Researcher: The target is a heme-binding protein from Actinomycetes: MKNAPPPPTLSAQAARRVVDAAFAEAERLGTHVVVWVLDPDGHDVAMVRMDRSPPEARQVARDRAWSAVAFGQPTTWWRSIVDDDPTHDAVTRGDRLSPVGGGVPLRIGGTVVGGLGVAGGTGDEDEGVADAGAAAVDGS

The starting design is a 67-residue minibinder: MTLEERLAAMTLDEIHQEMLARIDRYYELEAAGDDEDVPEALALLREAGQVAVGIVEKKKEDARAAQ

In silico complex, binder last:
Amino acid sequence: MKNAPPPPTLSAQAARRVVDAAFAEAERLGTHVVVWVLDPDGHDVAMVRMDRSPPEARQVARDRAWSAVAFGQPTTWWRSIVDDDPTHDAVTRGDRLSPVGGGVPLRIGGTVVGGLGVAGGTGDEDEGVADAGAAAVDGS
Amino acid sequence: MTLEERLAAMTLDEIHQEMLARIDRYYELEAAGDDEDVPEALALLREAGQVAVGIVEKKKEDARAAQ
């Protein structure tokens, strides 16, 4: 009996492309970040800490990757939903689910295969670095 | 019945309670800090993401009905 193909997963090679693309974009912007990739179960897959990144950026990057994989949405997506919604305080009462840019889901064929988190620059810089990394996940 | 189908039948207030229930449970698990709870914590947040979409869709529906 034929079965549907298994859903895509995040290979180590794809995670390396993601980290390398994010690193390259951070260099282009002149910012010093941590880049963190989690699989869909929240396990660490890849991380790079750029020289001179702020000490706290490791935890923030991992938290943004966690948020993105958990919700399946960029961390900035939450701003438009929670900022003016009665659930805002409940959702954001811990630091981990912050609506600040820098977290994006990694998708292959529409399926979330992981999460990418970036921290160390401004919110806009971290968002741009994360977008660049995520664009490399599919290898095209 | 899928969560999406259930949410579509709810009022906005009911959808907000679905969000709060999942988020409150998530923070209980996070405070406990037990690594064996990570799969449940992620499942709760994944469902919370679906509930958030339900909030957006219900707000759009309510806005159309008010015209």
């Amino acid at each position: 009996m034929k079965n549907a193909p298994p859903p895509p997963t995040l290979s180590a090679q794809a995670a390396r492309r993601v980290v390398d693309a994010a690193f390259a974009e951070a260099e282009r912007l002149g910012t010093h970040v941590v880049v963190w990739v989690l699989d869909p179960d929240g396990h660490d897959v890849a991380m790079v800490r750029m020289d001179r990144s702020p000490p706290e950026a490791r935890q923030v990057a991992r938290d943004r990757a966690w948020s993105a994989v958990a919700f399946g949405q960029p961390t900035t997506w939450w701003r438009s939903i929670v900022d003016d919604d009665p659930t805002h305080d409940a959702v954001t009462r811990g630091d981990r689910l912050s609506p600040v840019g820098g977290g994006v889901p990694l998708r292959i064929g529409g399926t979330v295969v992981g999460g990418l988190g970036v921290a160390g620059g401004t919110g806009d810089e971290d968002e741009g670095v994360a977008d660049a990394g995520a664009a490399a996940v599919d290898g095209s | 019945m899928t969560l999406e189908e259930r949410l579509a039948a709810m009022t906005l207030d009911e959808i907000h309670q679905e969000m709060l229930a999942r988020i409150d449970r998530y923070y209980e698990l996070e405070a406990a800090g037990d690594d064996e709870d990570v799969p449940e914590a992620l499942a709760l947040l994944r469902e919370a993401g679906q509930v958030a979409v339900g909030i957006v869709e219900k707000k759009k529906e309510d806005a159309r009905a008010a015209q």

Where do they meet?

Modeller: The binder's second helix lies along the target's Asp85, Thr87, Val91, Arg93 and Arg96, while its third covers the target's aromatic Trp66, Phe71, Trp77 and Trp78. All structures and outcomes here come from comparing computed predictions, not from measurements.

Researcher: Is the binder variant with tyrosine 27 to valine, leucine 42 to lysine and alanine 52 to isoleucine predicted to bind worse than the start?

Modeller: Yes, worse, with no reliable placement. Tyr27 originally hydrogen-bonds to the target's backbone, Leu42 touches its Trp66, and Ala52 meets its Trp77 and Trp78. A lost bond, a buried charge or crowding could each be responsible.

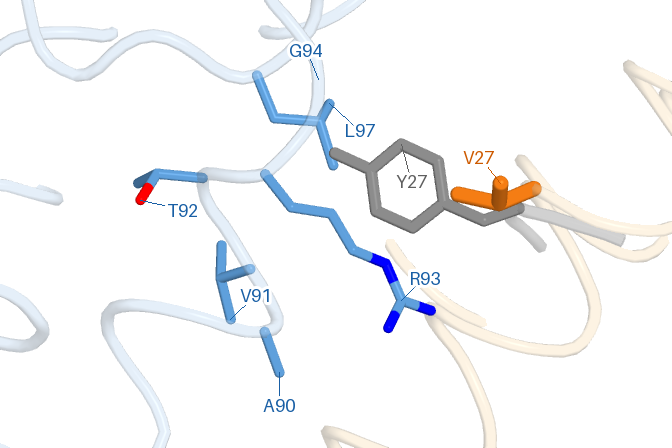
Tyrosine 27 to valine, overlaid on the earlier pose, with the old side chain gray, the new orange, and target residues including Val91 and Gly94 blue. Here and below, any dashes link polar atoms that lie close in one sampled model; some don't hold up in repeat predictions, and the text doesn't count them.

Researcher: Should leucine 20 to methionine with arginine 46 to glutamate weaken binding?

Modeller: Yes, it should, and the pose becomes uncertain. Leu20 starts against the target's Thr87. Arg46 bonds to the target's Ala70 through its backbone, which glutamate also has, so that contact doesn't explain the loss.

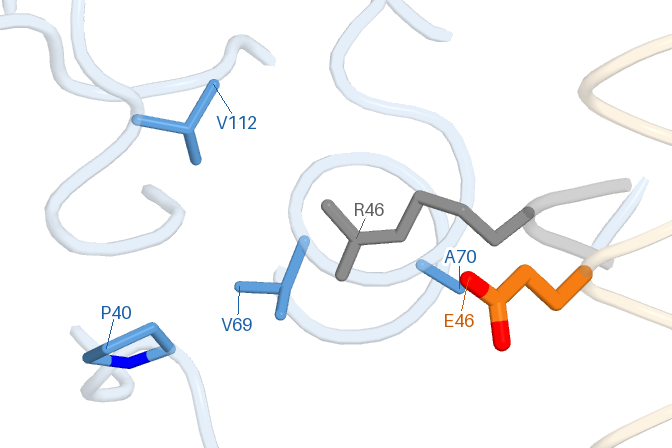
Arginine 46 to glutamate, near target Val69 and Ala70.

Researcher: With aspartate 24 to serine and leucine 42 to phenylalanine, is the modelled binder less sticky?

Modeller: No, about equally sticky, so the start remains the running best. Position 24 loses its salt bridge to the target's Arg93, while the larger Phe42 additionally reaches target Gly42 and Val69 in a shifted pose. The effects may cancel.

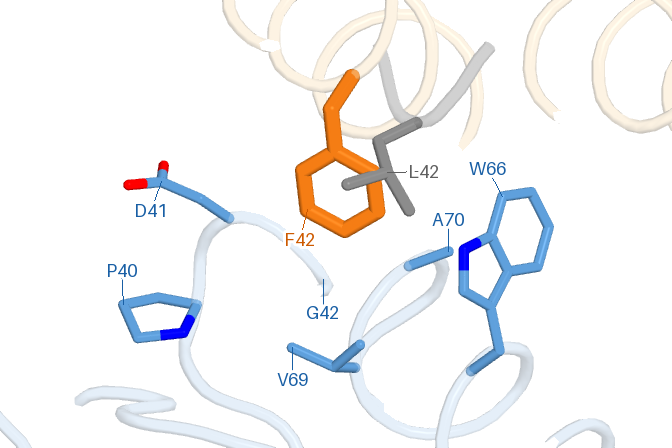
Leucine 42 to phenylalanine, beside target Asp41, Trp66 and Val69.

Researcher: Is the variant with glutamate 30 to isoleucine and arginine 46 to glutamine predicted to be worse?

Modeller: Yes, worse, and it has no dependable pose. Isoleucine cannot replace Glu30's salt bridge to the target's Arg96, though the swap at 46 may also contribute.

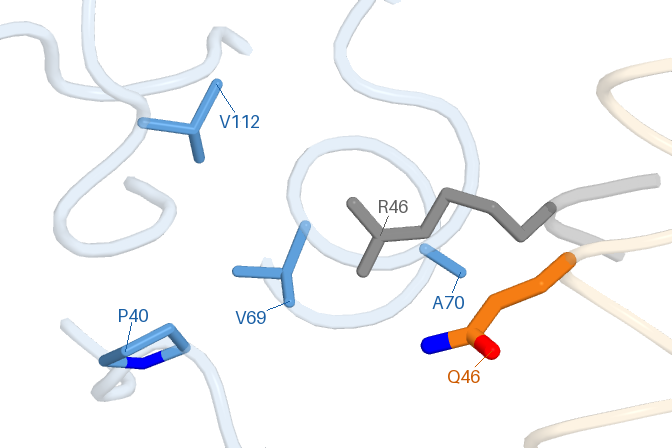
Arginine 46 to glutamine, near target Pro40 and Ala70.

Researcher: Should arginine 46 to phenylalanine with isoleucine 55 to valine bind worse than the running best?

Modeller: Yes, it should. Its placement is unclear. Ile55 only grazes the target's Asp85 beforehand, so suspicion falls on losing Arg46 again, although no variant isolates that swap.

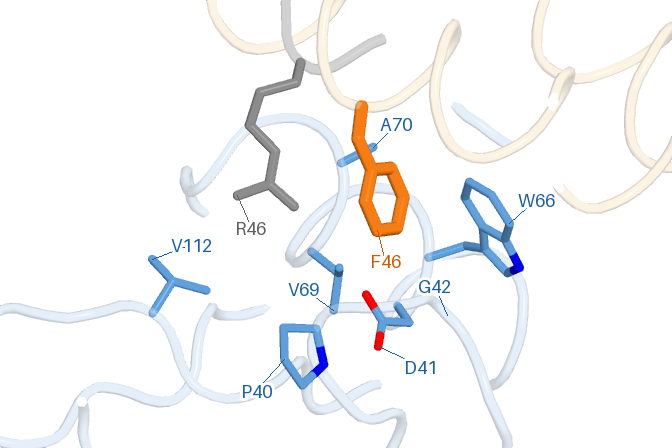
Arginine 46 to phenylalanine, with target Val69, Ala70 and Val112.

Researcher: Do histidine 16 to arginine, methionine 19 to leucine and aspartate 37 to asparagine make the binder less sticky?

Modeller: No, it is predicted to be stickier, and all three carry forward. Arg16 turns a hydrogen bond with the target's Asp85 into a salt bridge, a plausible source of the gain. Leu19 keeps target Thr87 but leaves Trp78 and Val91, and position 37 has no steady contact either way.

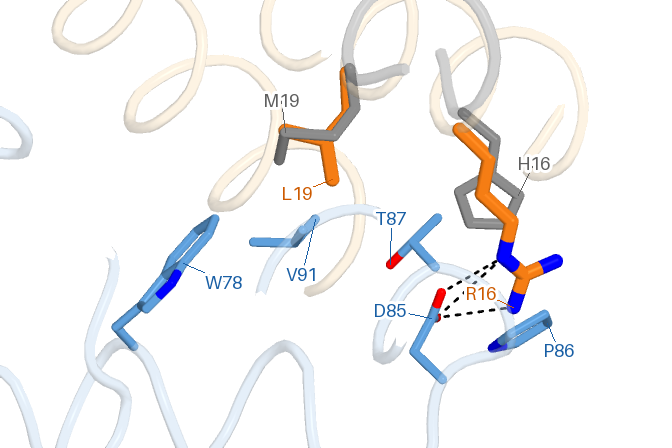
Histidine 16 to arginine and methionine 19 to leucine, near target Trp78, Asp85 and Thr87.

Researcher: Is predicted binding worse than this running best with valine 38 to alanine and alanine 41 to glutamine?

Modeller: Yes, worse, without a trustworthy pose. Val38 rests on the target's Trp66, whereas Ala41 has no steady partner, so trimming the valine may cost useful hydrophobic contact.

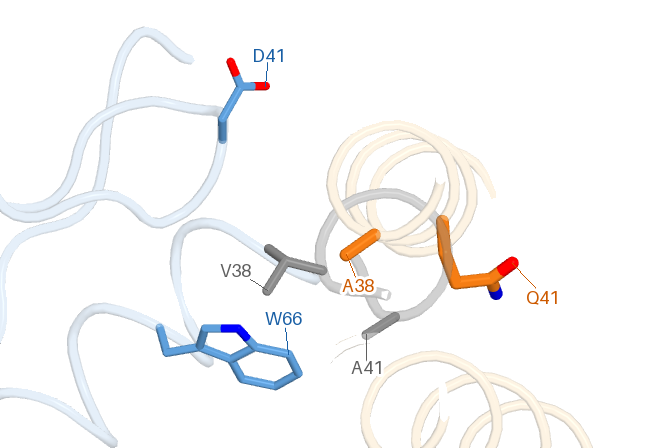
Valine 38 to alanine and alanine 41 to glutamine, with target Asp41 and Trp66.

Researcher: Should leucine 20 to serine, tyrosine 27 to aspartate and leucine 42 to phenylalanine give weaker binding?

Modeller: Yes, far weaker in the prediction, with no settled placement. Phe42 appeared earlier in a comparable variant, which points toward the other swaps. Small polar side chains probably cannot replace Leu20 against target Thr87, or Tyr27 against target Arg93 and Leu97.

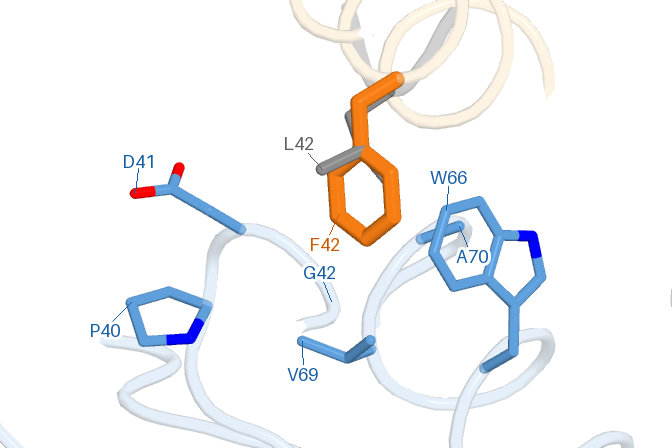
Leucine 42 to phenylalanine, among target Gly42, Trp66 and Ala70.

Researcher: With leucine 20 to threonine and alanine 48 to leucine, is the binder expected to be less sticky?

Modeller: Yes, far less, and its pose is unresolved. Threonine shortens the side chain facing the target's Thr87. Ala48 only brushes the target's Phe71, but there may be no room for leucine.

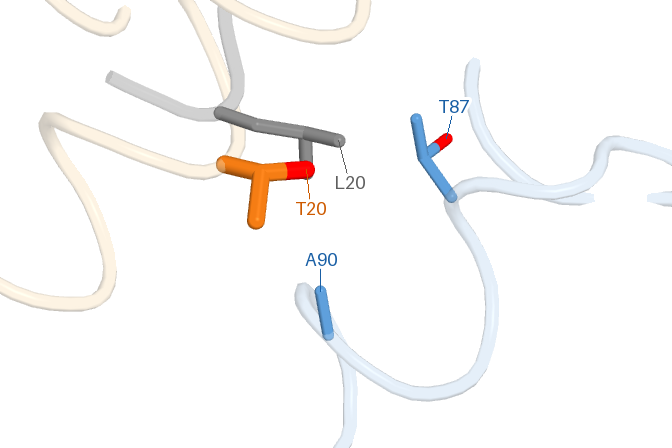
Leucine 20 to threonine, beside target Thr87 and Ala90.

Researcher: Is the variant with isoleucine 23 to tryptophan and glutamate 30 to tryptophan computed to bind worse?

Modeller: Yes, worse, and it cannot be placed reliably. Ile23 sits against the target's Val91, and Glu30 lightly touches its Arg96. Two bulky rings may keep the second helix from seating.

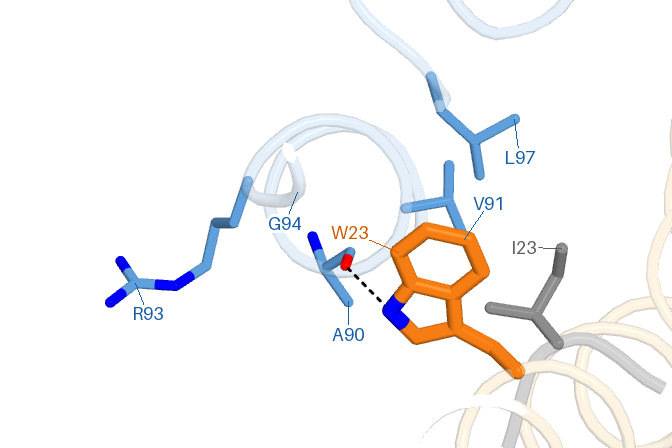
Isoleucine 23 to tryptophan, near target Val91 and Leu97.

Researcher: Should leucine 19 to isoleucine with valine 56 to alanine bind worse?

Modeller: Yes, it should. Position 19 moves from the target's Thr87 to its Trp78, while Ala56 still meets its Ile81. The pose shifts and Arg16 loses its salt bridge to target Asp85, which may outweigh new packing further along the helix.

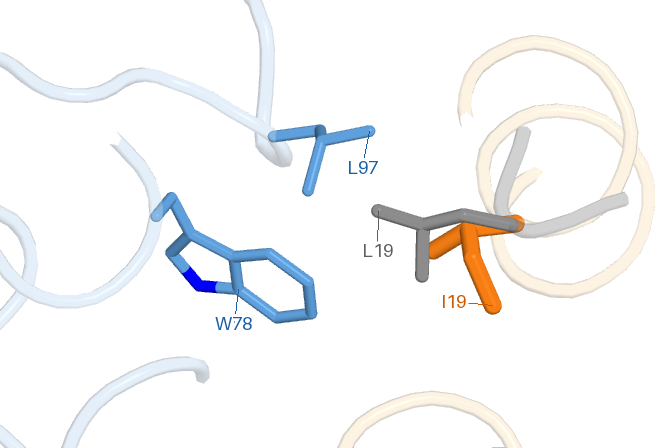
Leucine 19 to isoleucine, with the old binder overlaid on the new pose, near target Trp78 and Leu97.

Researcher: Do leucine 20 to isoleucine and tyrosine 26 to tryptophan reduce predicted stickiness?

Modeller: Yes, they do. Ile20 keeps target Thr87 and adds Ala90, but Trp26 gives up tyrosine's hydrogen bond to target Trp66 and lies against Arg96 and Leu97. The binder's Val56 also leaves target Ile81. Either loss could matter.

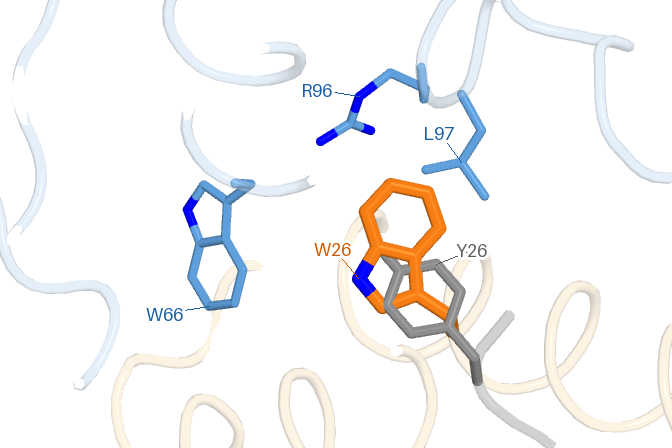
Tyrosine 26 to tryptophan, with target Trp66, Arg96 and Leu97.

Researcher: Is the variant with isoleucine 23 to valine and alanine 41 to glutamine worse than the running best?

Modeller: No, it is predicted to bind far better, and both swaps stay. Position 23 moves from the target's Val91 to its Phe71 as the pose shifts. Arg16 leaves target Pro86 and Thr87 and hydrogen-bonds to the backbone of target Ile81. Gln41 has no steady contact and also appeared in a losing variant, so the smaller valine may be what lets the helix resettle, though that is untested alone.

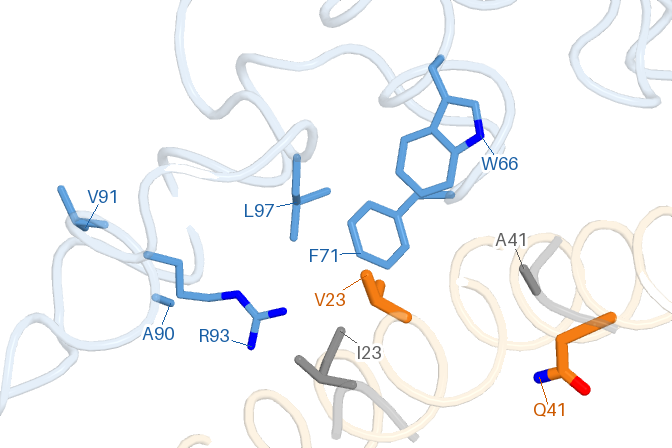
Isoleucine 23 to valine and alanine 41 to glutamine, with target Trp66, Phe71 and Val91.

Researcher: Should leucine 20 to glutamate, glycine 49 to glutamate and glutamine 50 to methionine weaken binding?

Modeller: Yes, a large drop is expected, with no credible pose. In the running best, Leu20 meets target Trp78, Ala90 and Arg93, Gly49 skims target Phe71 and Trp77, and Gln50 touches target Gly72. Both glutamates would probably push charge against aromatic surfaces, where shedding water is costly.

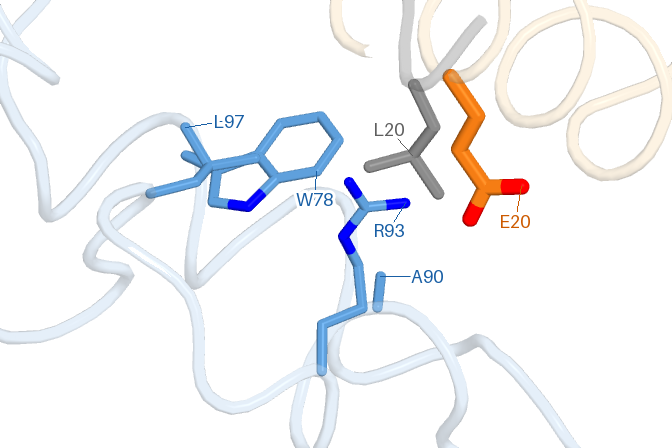
Leucine 20 to glutamate, overlaid on the earlier pose, near target Trp78 and Arg93.

Researcher: With arginine 16 to lysine and tyrosine 26 to isoleucine, does the binder become less sticky?

Modeller: No, it is modelled as stickier and becomes the running best. Lys16 trades the backbone bond to target Ile81 for a salt bridge with Asp85. Ile26 keeps contact with target Trp66, and Val23 gains target Leu97. Better charge pairing or closer packing could account for it.

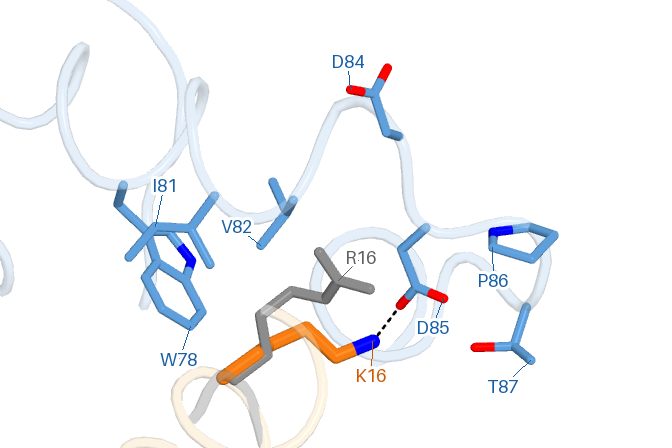
Arginine 16 to lysine, beside target Ile81 and Asp85.

Researcher: Is predicted binding worse with lysine 16 to arginine, valine 23 to isoleucine and glycine 49 to glutamate?

Modeller: Yes, far worse. Arg16 pairs with target Asp89 instead of Asp85, Ile23 adds target Trp66, and Glu49 presses on target Phe71 and Trp77. Meanwhile the binder's Leu42, Leu45 and Arg46 lose contacts with target Trp66, Phe71 and Ala70, respectively. Glutamate may wedge the third helix away, though the two reversions could share the blame.

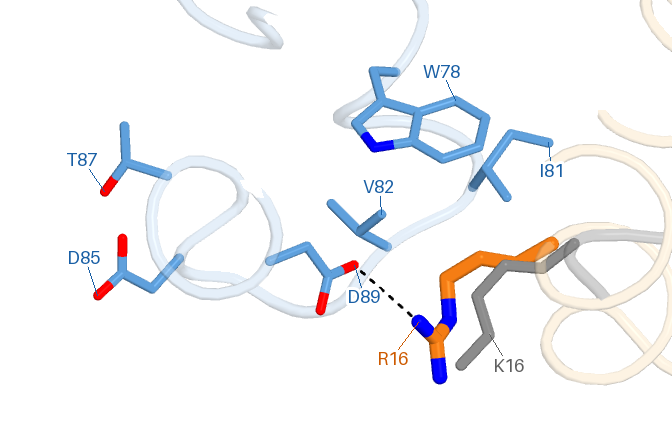
Lysine 16 to arginine, with target Trp78, Asp85 and Asp89.

Researcher: Should glutamate 30 to aspartate with glutamine 50 to isoleucine bind worse than the running best?

Modeller: Yes, it should. Asp30 retains the salt bridge to target Arg96, and Ile50 rests on target Gly72, where glutamine lightly touched a wider patch including Gln73 and Arg107. These contacts don't clearly explain the drop.

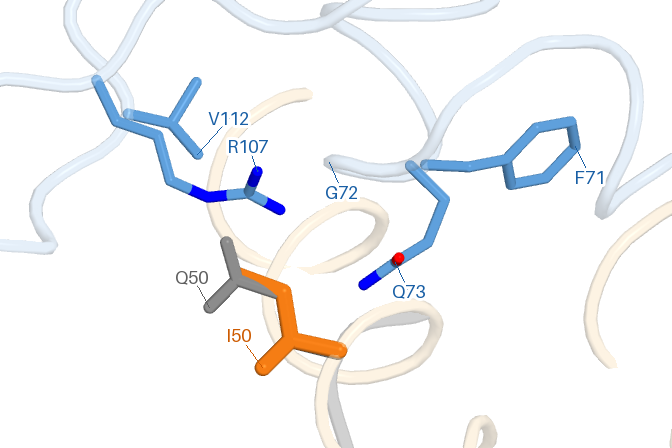
Glutamine 50 to isoleucine, near target Gly72, Gln73 and Arg107.

Researcher: Which design is best overall?

Modeller: The one carrying Lys16, Leu19, Val23, Ile26, Asn37 and Gln41, which has a confidently modelled interface and is predicted to bind far better than the start: MTLEERLAAMTLDEIKQELLARVDRIYELEAAGDDENVPEQLALLREAGQVAVGIVEKKKEDARAAQ

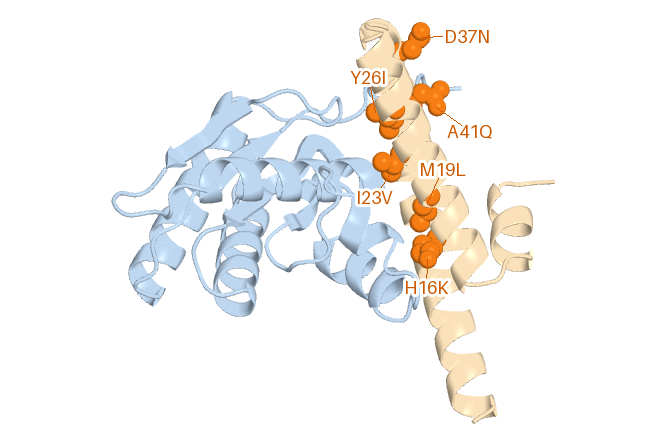
The final complex, with the target pale blue, the binder pale orange, and side chains that differ from the start as orange spheres.

Researcher: What does this target want from a binder?

Modeller: The predictions favor modestly sized hydrophobic side chains against its aromatic surface. The binder's Leu19, Leu20, Val23 and Leu45 cover target Phe71, Trp77 and Trp78, while its Ile26, Tyr27 and Leu42 meet target Trp66. Around that core, the binder's Lys16, Asp24 and Glu30 pair with target Asp85, Arg93 and Arg96, and its Arg46 hydrogen-bonds to the target backbone at Pro40, Val69 and Ala70.

They disfavor glutamate at binder position 49, bigger side chains at 23, 48 and 52, and replacing Leu20, Tyr27, Glu30 or Arg46. Since every variant combines swaps, each of these preferences remains an inference.